The target was the ribonuclease P protein component from Actinomycetota.

Target sequence: MIGRLGTRGDFDALRRHGQRARSGPLQLQFLASVSTPRSTRVGYAIGRSVGNAVIRNRTRRRLRSIMTDLSSSESLLPCGDYLIRVQPAASQATFTELKDWTQTMLSDLKARS

Starting nanobody, numbered sequentially along the chain: QVQLAESGGGLVQAGGSLRLSCAASGRTLSIEYEGWFRQAPGKERDFVAGIYVRSGSTYYADSVKGRFTITRDNYKNTLYLQMDSLKPEDTAVYYCKGAVYDEDYGILIFVWGQGTLVTVSS

Structure prediction before any mutation:
Amino acid sequence: MIGRLGTRGDFDALRRHGQRARSGPLQLQFLASVSTPRSTRVGYAIGRSVGNAVIRNRTRRRLRSIMTDLSSSESLLPCGDYLIRVQPAASQATFTELKDWTQTMLSDLKARS
Amino acid sequence: QVQLAESGGGLVQAGGSLRLSCAASGRTLSIEYEGWFRQAPGKERDFVAGIYVRSGSTYYADSVKGRFTITRDNYKNTLYLQMDSLKPEDTAVYYCKGAVYDEDYGILIFVWGQGTLVTVSS
């Protein structure tokens, strides 16, 4: 077990204590950074039910691009650890649908913080 | 790990120019996007300009369009911000930010520099 973000051990605090949001086939967990300097890390939980490795890697790349685009609006992306969990229907979604669901989850988390 | 270091801040009169630099070190080949943000006293950190490393596409906040130019030297892994026609409203701490993908762990990391102060006097 590796204690790095993107592995099971690294995400235990996020799973136990993180805020949660859901939109469409996406779920988001967020835990604010308390460390100095404050950092932001984004992991992806895309299980085998989503598809084969090609489909999962494509889905991950699309969500990565979305998070990079949204990071240019810093007021919508608080510092901390994010985990995007993906349900099977996400593999059939358009890029625009994935972006809209991601923006909705981020807005919901910010409204509650 | 990628580290970012800004330089080039200082005191300048209104109408003057400054050029900021942001040097990236570490695993710089994994940088996908870099940008400049600024934080004026008592305000939130605001987007200034950004560049996608592979495509070279650039983006600017409306408040700086036509006055600021973002560029990147991919060989030196250095991001620049040329700031012309400076106004007192441009006074802020300027930060560079990078979006880095770590393929080994499958995570996207946003990294910040420490900031450089720009003061524009009237």

All structures and binding outcomes here were computed, and no affinity was measured.

The first candidate changed the binder's tyrosine 33 to arginine in CDR1, where the ring lay against the target's helical Thr68 and Ser72. Predicted affinity fell sharply, and the complex could not be modelled reliably. A flexible, charged side chain was probably a poor substitute for a flat ring on these small, neutral residues.

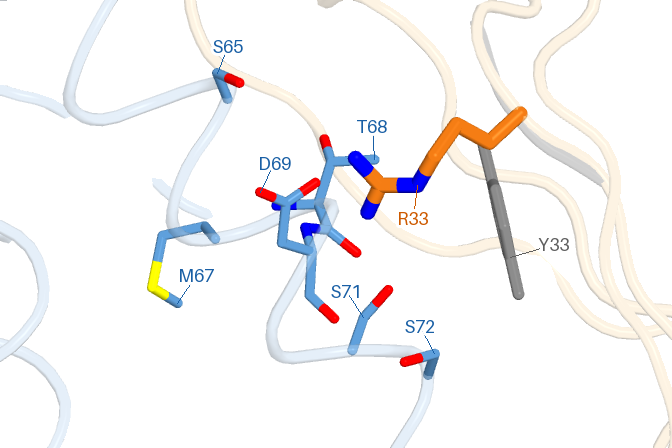
Tyrosine 33 to arginine, overlaid on the parent pose near Thr68 and Ser72, with the old side chain gray, the new one orange and target residues blue. Here and below, any dashes link polar atoms that lie close in one sampled model; the discussion ignores those that don't recur across predictions.

Next came phenylalanine 110 to histidine in CDR3. Phe110 formed a backbone hydrogen bond with the target's strand at Thr40, and its ring touched Thr40, Thr68, Ser71 and Leu77. The result was a large fall in predicted affinity, with no dependable binding pose. Histidine may have been too polar for this niche between strand and helix.

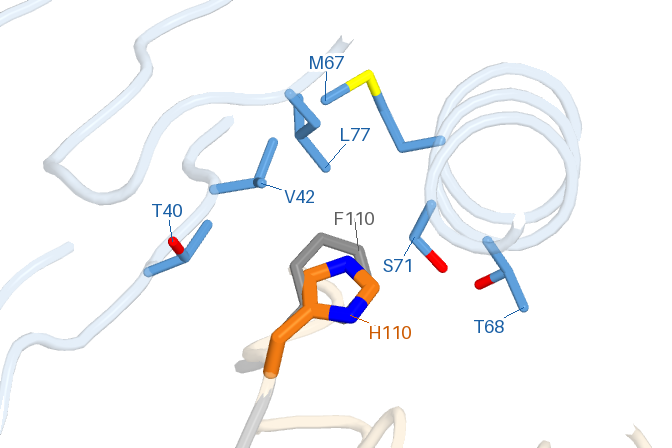
Phenylalanine 110 to histidine, overlaid on the parent pose near target Thr40, Thr68, Ser71 and Leu77.

Changing tyrosine 105 to aspartate replaced a CDR3 ring that rested on the target's loop residue Arg4. Predicted affinity dropped steeply, and the binder's placement became uncertain. Although aspartate can pair with arginine, the ring's broad surface may have mattered more here than an opposite charge.

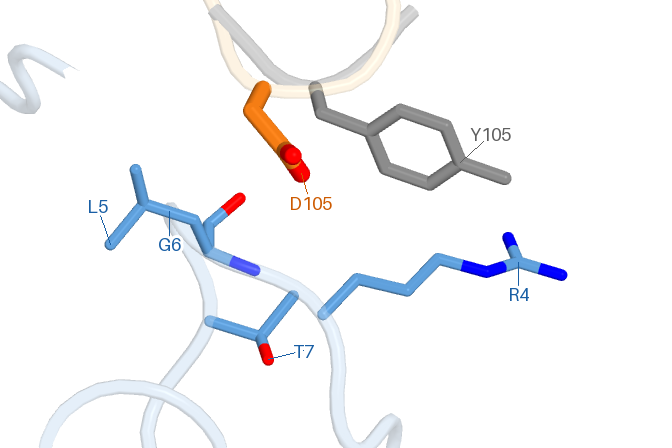
Tyrosine 105 to aspartate, overlaid on the parent pose near target Arg4 and Leu5.

In CDR1, glutamate 32 to aspartate shortened a side chain that formed a salt bridge with the target's helical Arg64. Predicted affinity rose, and this candidate became the parent sequence. Asp32 kept the salt bridge, while the binder's Phe110 gained contact with the target's Met67. The shorter acid plausibly held the same charge pair with less flexibility and let the binder settle closer.

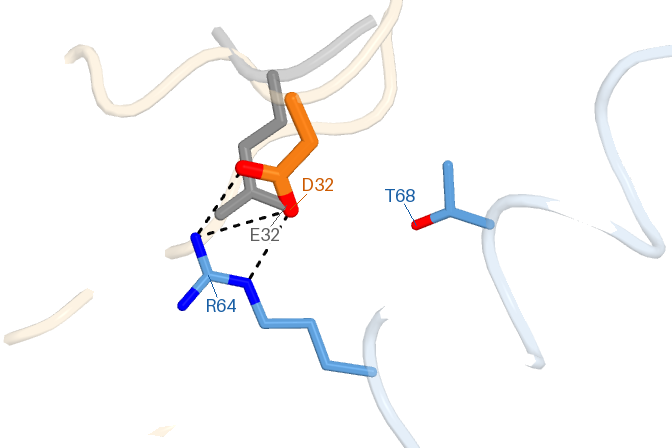
Glutamate 32 to aspartate, beside target Arg64 and Thr68.

Serine 30 to arginine in CDR1 was then paired with tyrosine 101 to arginine in CDR3. Ser30 grazed the target's Arg64, and Tyr101 leaned against it. Predicted affinity fell a long way, and no trustworthy pose emerged. Adding positive charge beside Arg64 probably caused repulsion, though neither mutation was tested alone.

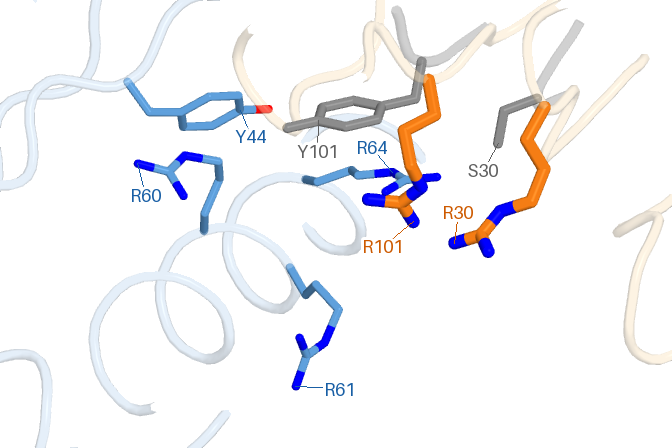
Serine 30 and tyrosine 101 to arginine, overlaid on the parent pose near target Arg60 and Arg64.

Another candidate combined aspartate 32 to glutamate with tyrosine 105 to arginine. Asp32 held the salt bridge to the target's Arg64, while Tyr105 now only brushed its Arg4 and Leu5. A steep fall in predicted affinity followed, leaving the pose unresolved. Glutamate had supported a pose in the starting design, so suspicion rested mainly on Arg105, which brought a like charge toward the target's Arg4.

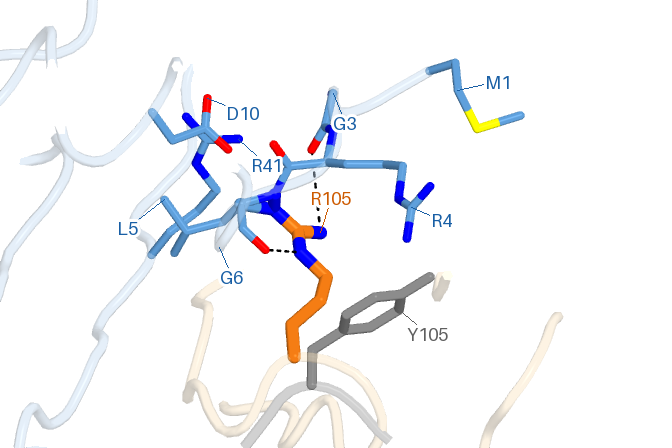
Tyrosine 105 to arginine, near target Arg4, Leu5 and Arg41.

Within CDR3, alanine 99 to aspartate was tried with tyrosine 101 to valine. Ala99 sat against the target's Thr68, and Tyr101 against its Arg64. This pair sent predicted affinity far down and gave no reliable complex. Burying an acid against Thr68 could have been costly, as could losing the ring beside Arg64.

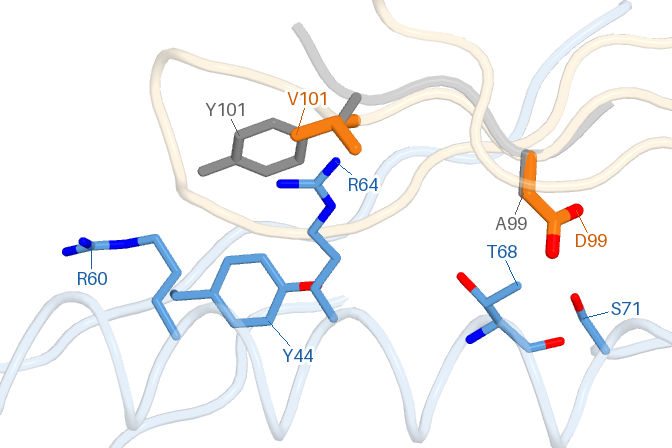
Alanine 99 to aspartate and tyrosine 101 to valine, overlaid on the parent pose near target Arg64 and Thr68.

The mutation of phenylalanine 110 to glutamine replaced the ring lodged among the target's Thr40, Met67, Thr68, Ser71 and Leu77. Predicted affinity fell heavily, and the model found no convincing placement. Together with the histidine result, this suggested that the niche disfavored polar side chains.

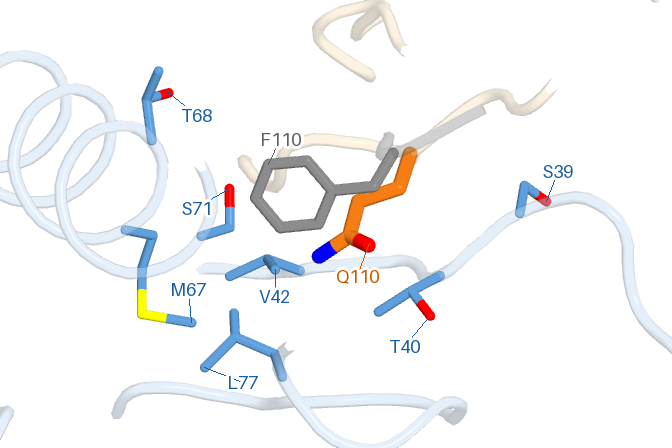
Phenylalanine 110 to glutamine, overlaid on the parent pose near target Thr40, Met67 and Leu77.

Glycine 106 to leucine was then combined with phenylalanine 110 to leucine, both in CDR3. Gly106 had only glancing contact with the target's Val42 and Tyr44, while Phe110 occupied the niche beside its Thr40. Predicted affinity rose, making this the new parent sequence.

Leu106 reached the target's helical Arg60, and Leu110 kept the backbone bond to Thr40 while touching just Thr40 and Ser71. The binder's Leu108 gained packing against the target's Val42, although framework Phe37 lost its contact with the target's Leu76. Leucine could have added nonpolar contact along Arg60's stem and eased the fit of the paired strands, but the credit could not be divided.

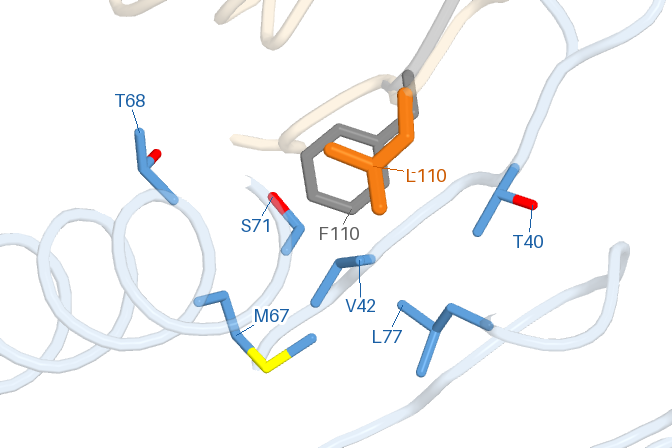
Phenylalanine 110 to leucine, among target Thr40, Met67, Ser71 and Leu77.

The next candidate carried aspartate 32 to glutamate and leucine 110 to phenylalanine. Asp32 bridged to the target's Arg64 and now also hydrogen-bonded to its Thr68, while Leu110 touched its Thr40 and Ser71. Predicted affinity fell far below the parent's. The binder adopted a different pose, with Glu32 at the target's Arg48, Arg56 and Ala53, and Phe110 on its Arg4. This candidate amounted to the starting design plus Leu106, so that leucine apparently could not secure the original pose alone.

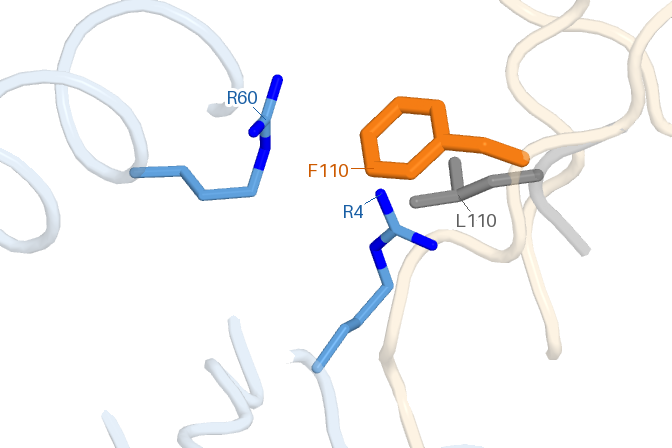
Leucine 110 to phenylalanine, with the parent overlaid on the candidate's pose near target Arg4 and Arg60.

Tyrosine 101 to valine, together with leucine 106 to glycine, trimmed the side chains resting on the target's Arg64 and Arg60, respectively. The fall in predicted affinity was large. Val101 still reached Arg64, but Gly106 merely skimmed the target's Tyr44 and Arg60, the pose shifted, and the binder's Leu110 lost touch with the target's Ser71. Covering less of the two arginines probably loosened the loop's hold.

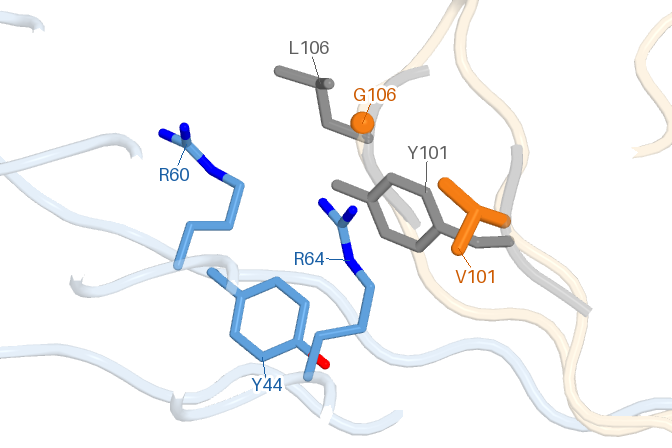
Tyrosine 101 to valine and leucine 106 to glycine, near target Tyr44, Arg60 and Arg64.

Serine 30 to asparagine in CDR1 came with valine 100 to tyrosine in CDR3. In the parent sequence, Ser30 hydrogen-bonded to the target's Arg64, and Val100 had no consistent target contact. This time predicted affinity rose, and both mutations were carried forward.

Asn30 only grazed Arg64, and Tyr100 made no consistent contact either, so the mutated residues' own contacts did not explain the gain. Elsewhere, the binder's Phe37 met the target's Ser73, and its Trp112 gained packing and a backbone hydrogen bond with the target's Arg38. An indirect adjustment of the binder's loops was one possible cause.

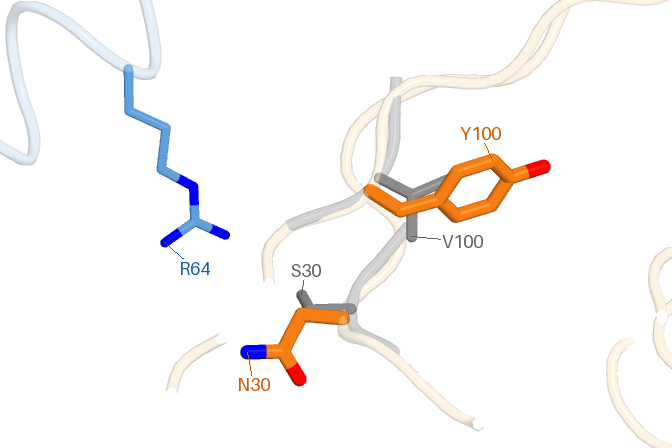
Serine 30 to asparagine and valine 100 to tyrosine, with target Arg64.

A further candidate joined tyrosine 105 to isoleucine with leucine 110 to tyrosine. Tyr105 lightly touched the target's Arg4, and Leu110 lay against its Thr40 and Ser71. Predicted affinity sank sharply, with no credible pose. Tyrosine's bulk and hydroxyl may have suited the niche at 110 poorly, but every candidate lacking Tyr105 had also fared badly, so either mutation could have been responsible.

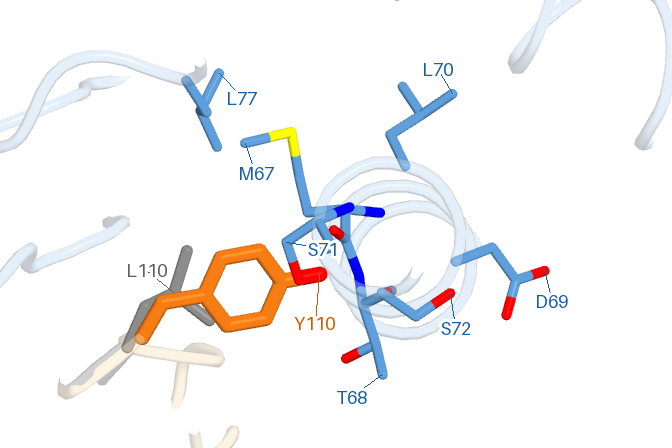
Leucine 110 to tyrosine, overlaid on the parent pose near target Met67, Ser71 and Leu77.

Tyrosine 33 to leucine was tested alongside leucine 110 to valine. Tyr33 rested on the target's Ser72 and hydrogen-bonded to its backbone, while Leu110 paired with its Thr40. Predicted affinity fell greatly. In the different pose that resulted, Leu33 had no lasting contact and Val110 just brushed the target's Asp69. Leucine lacked the hydroxyl for the Ser72 bond, and valine may have been too short for the niche, so nonpolar character alone did not seem sufficient.

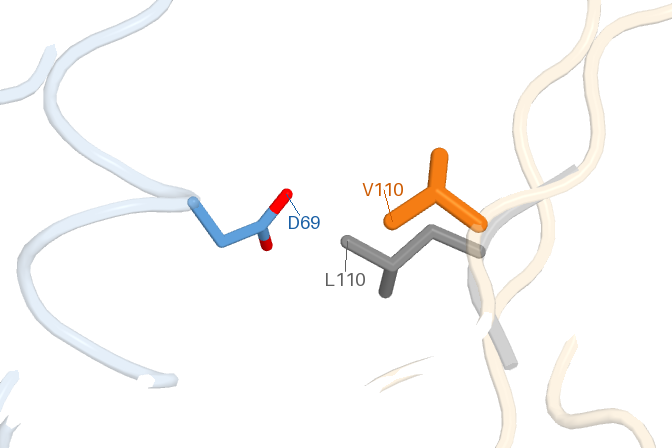
Leucine 110 to valine, with the parent overlaid on the candidate's pose near target Asp69.

Aspartate 32 to histidine and leucine 106 to glutamine altered the binder's links to the target's Arg64 and Thr68, and to its Arg60, respectively. Predicted affinity took a steep fall. His32 touched Thr68 without the salt bridge or hydrogen bond, while Gln106 still lay on Arg60. The pose shifted, costing the binder's Tyr33 its bond to the target's Ser72, and Phe37 its contacts with the target's Ser73 and Ser75. The missing acid was a likely cause, though glutamine may have contributed.

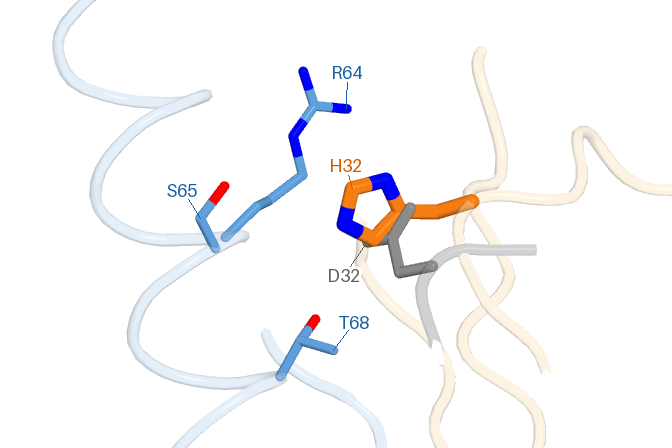
Aspartate 32 to histidine, beside target Arg64, Ser65 and Thr68.

Aspartate 32 to isoleucine, on its own, put a nonpolar side chain in place of the partner of the target's Arg64 and Thr68. Predicted affinity fell markedly, and no pose could be assigned with confidence. Isoleucine could make neither of the acid's polar interactions, which supported the idea that they anchored CDR1.

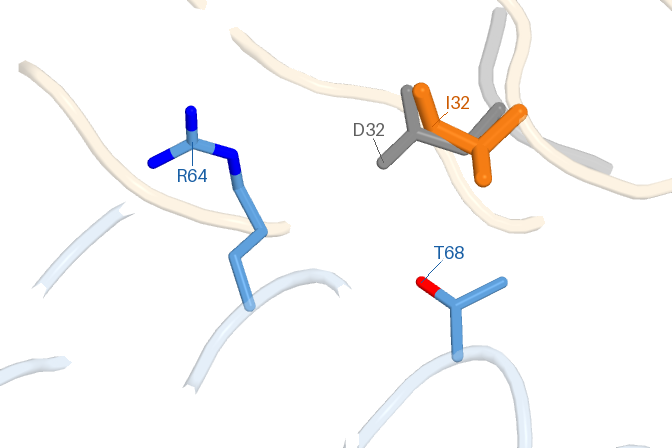
Aspartate 32 to isoleucine, overlaid on the parent pose near target Arg64 and Thr68.

The best design overall carried Asn30, Asp32, Tyr100, Leu106 and Leu110. Its predicted affinity was far above the starting design's, and its interface was modelled with confidence.

Final sequence: QVQLAESGGGLVQAGGSLRLSCAASGRTLNIDYEGWFRQAPGKERDFVAGIYVRSGSTYYADSVKGRFTITRDNYKNTLYLQMDSLKPEDTAVYYCKGAYYDEDYLILILVWGQGTLVTVSS

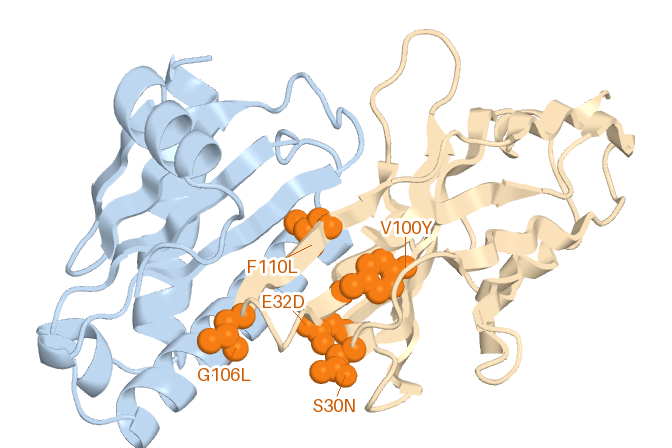
The final complex, with the target pale blue, the binder pale orange and side chains that differ from the start as orange spheres.

Against this target, the predictions favored an acid at binder position 32, preferably aspartate, facing the target's Arg64 and Thr68, with Tyr33 on the target's Ser72. They favored a CDR3 that paired with the target's strand, Leu108 with Val42 and Leu110 with Thr40, and that laid Tyr101 and Leu106 against the target's Arg64 and Arg60. Position 110 appeared to need a nonpolar side chain of about leucine's size, with phenylalanine tolerated in the earlier designs. Tyr105 seemed worth keeping despite its light contact. The binder's Tyr52, Lys97, Phe37 and Trp112 also supported the modelled interface but were never varied.

The predictions argued against removing the acid at 32, putting polar residues at 110, or adding arginine near the target's Arg4 and Arg64. Evidence for the preferences at 101 and 106 was less direct, because those positions were only changed in pairs with another mutation.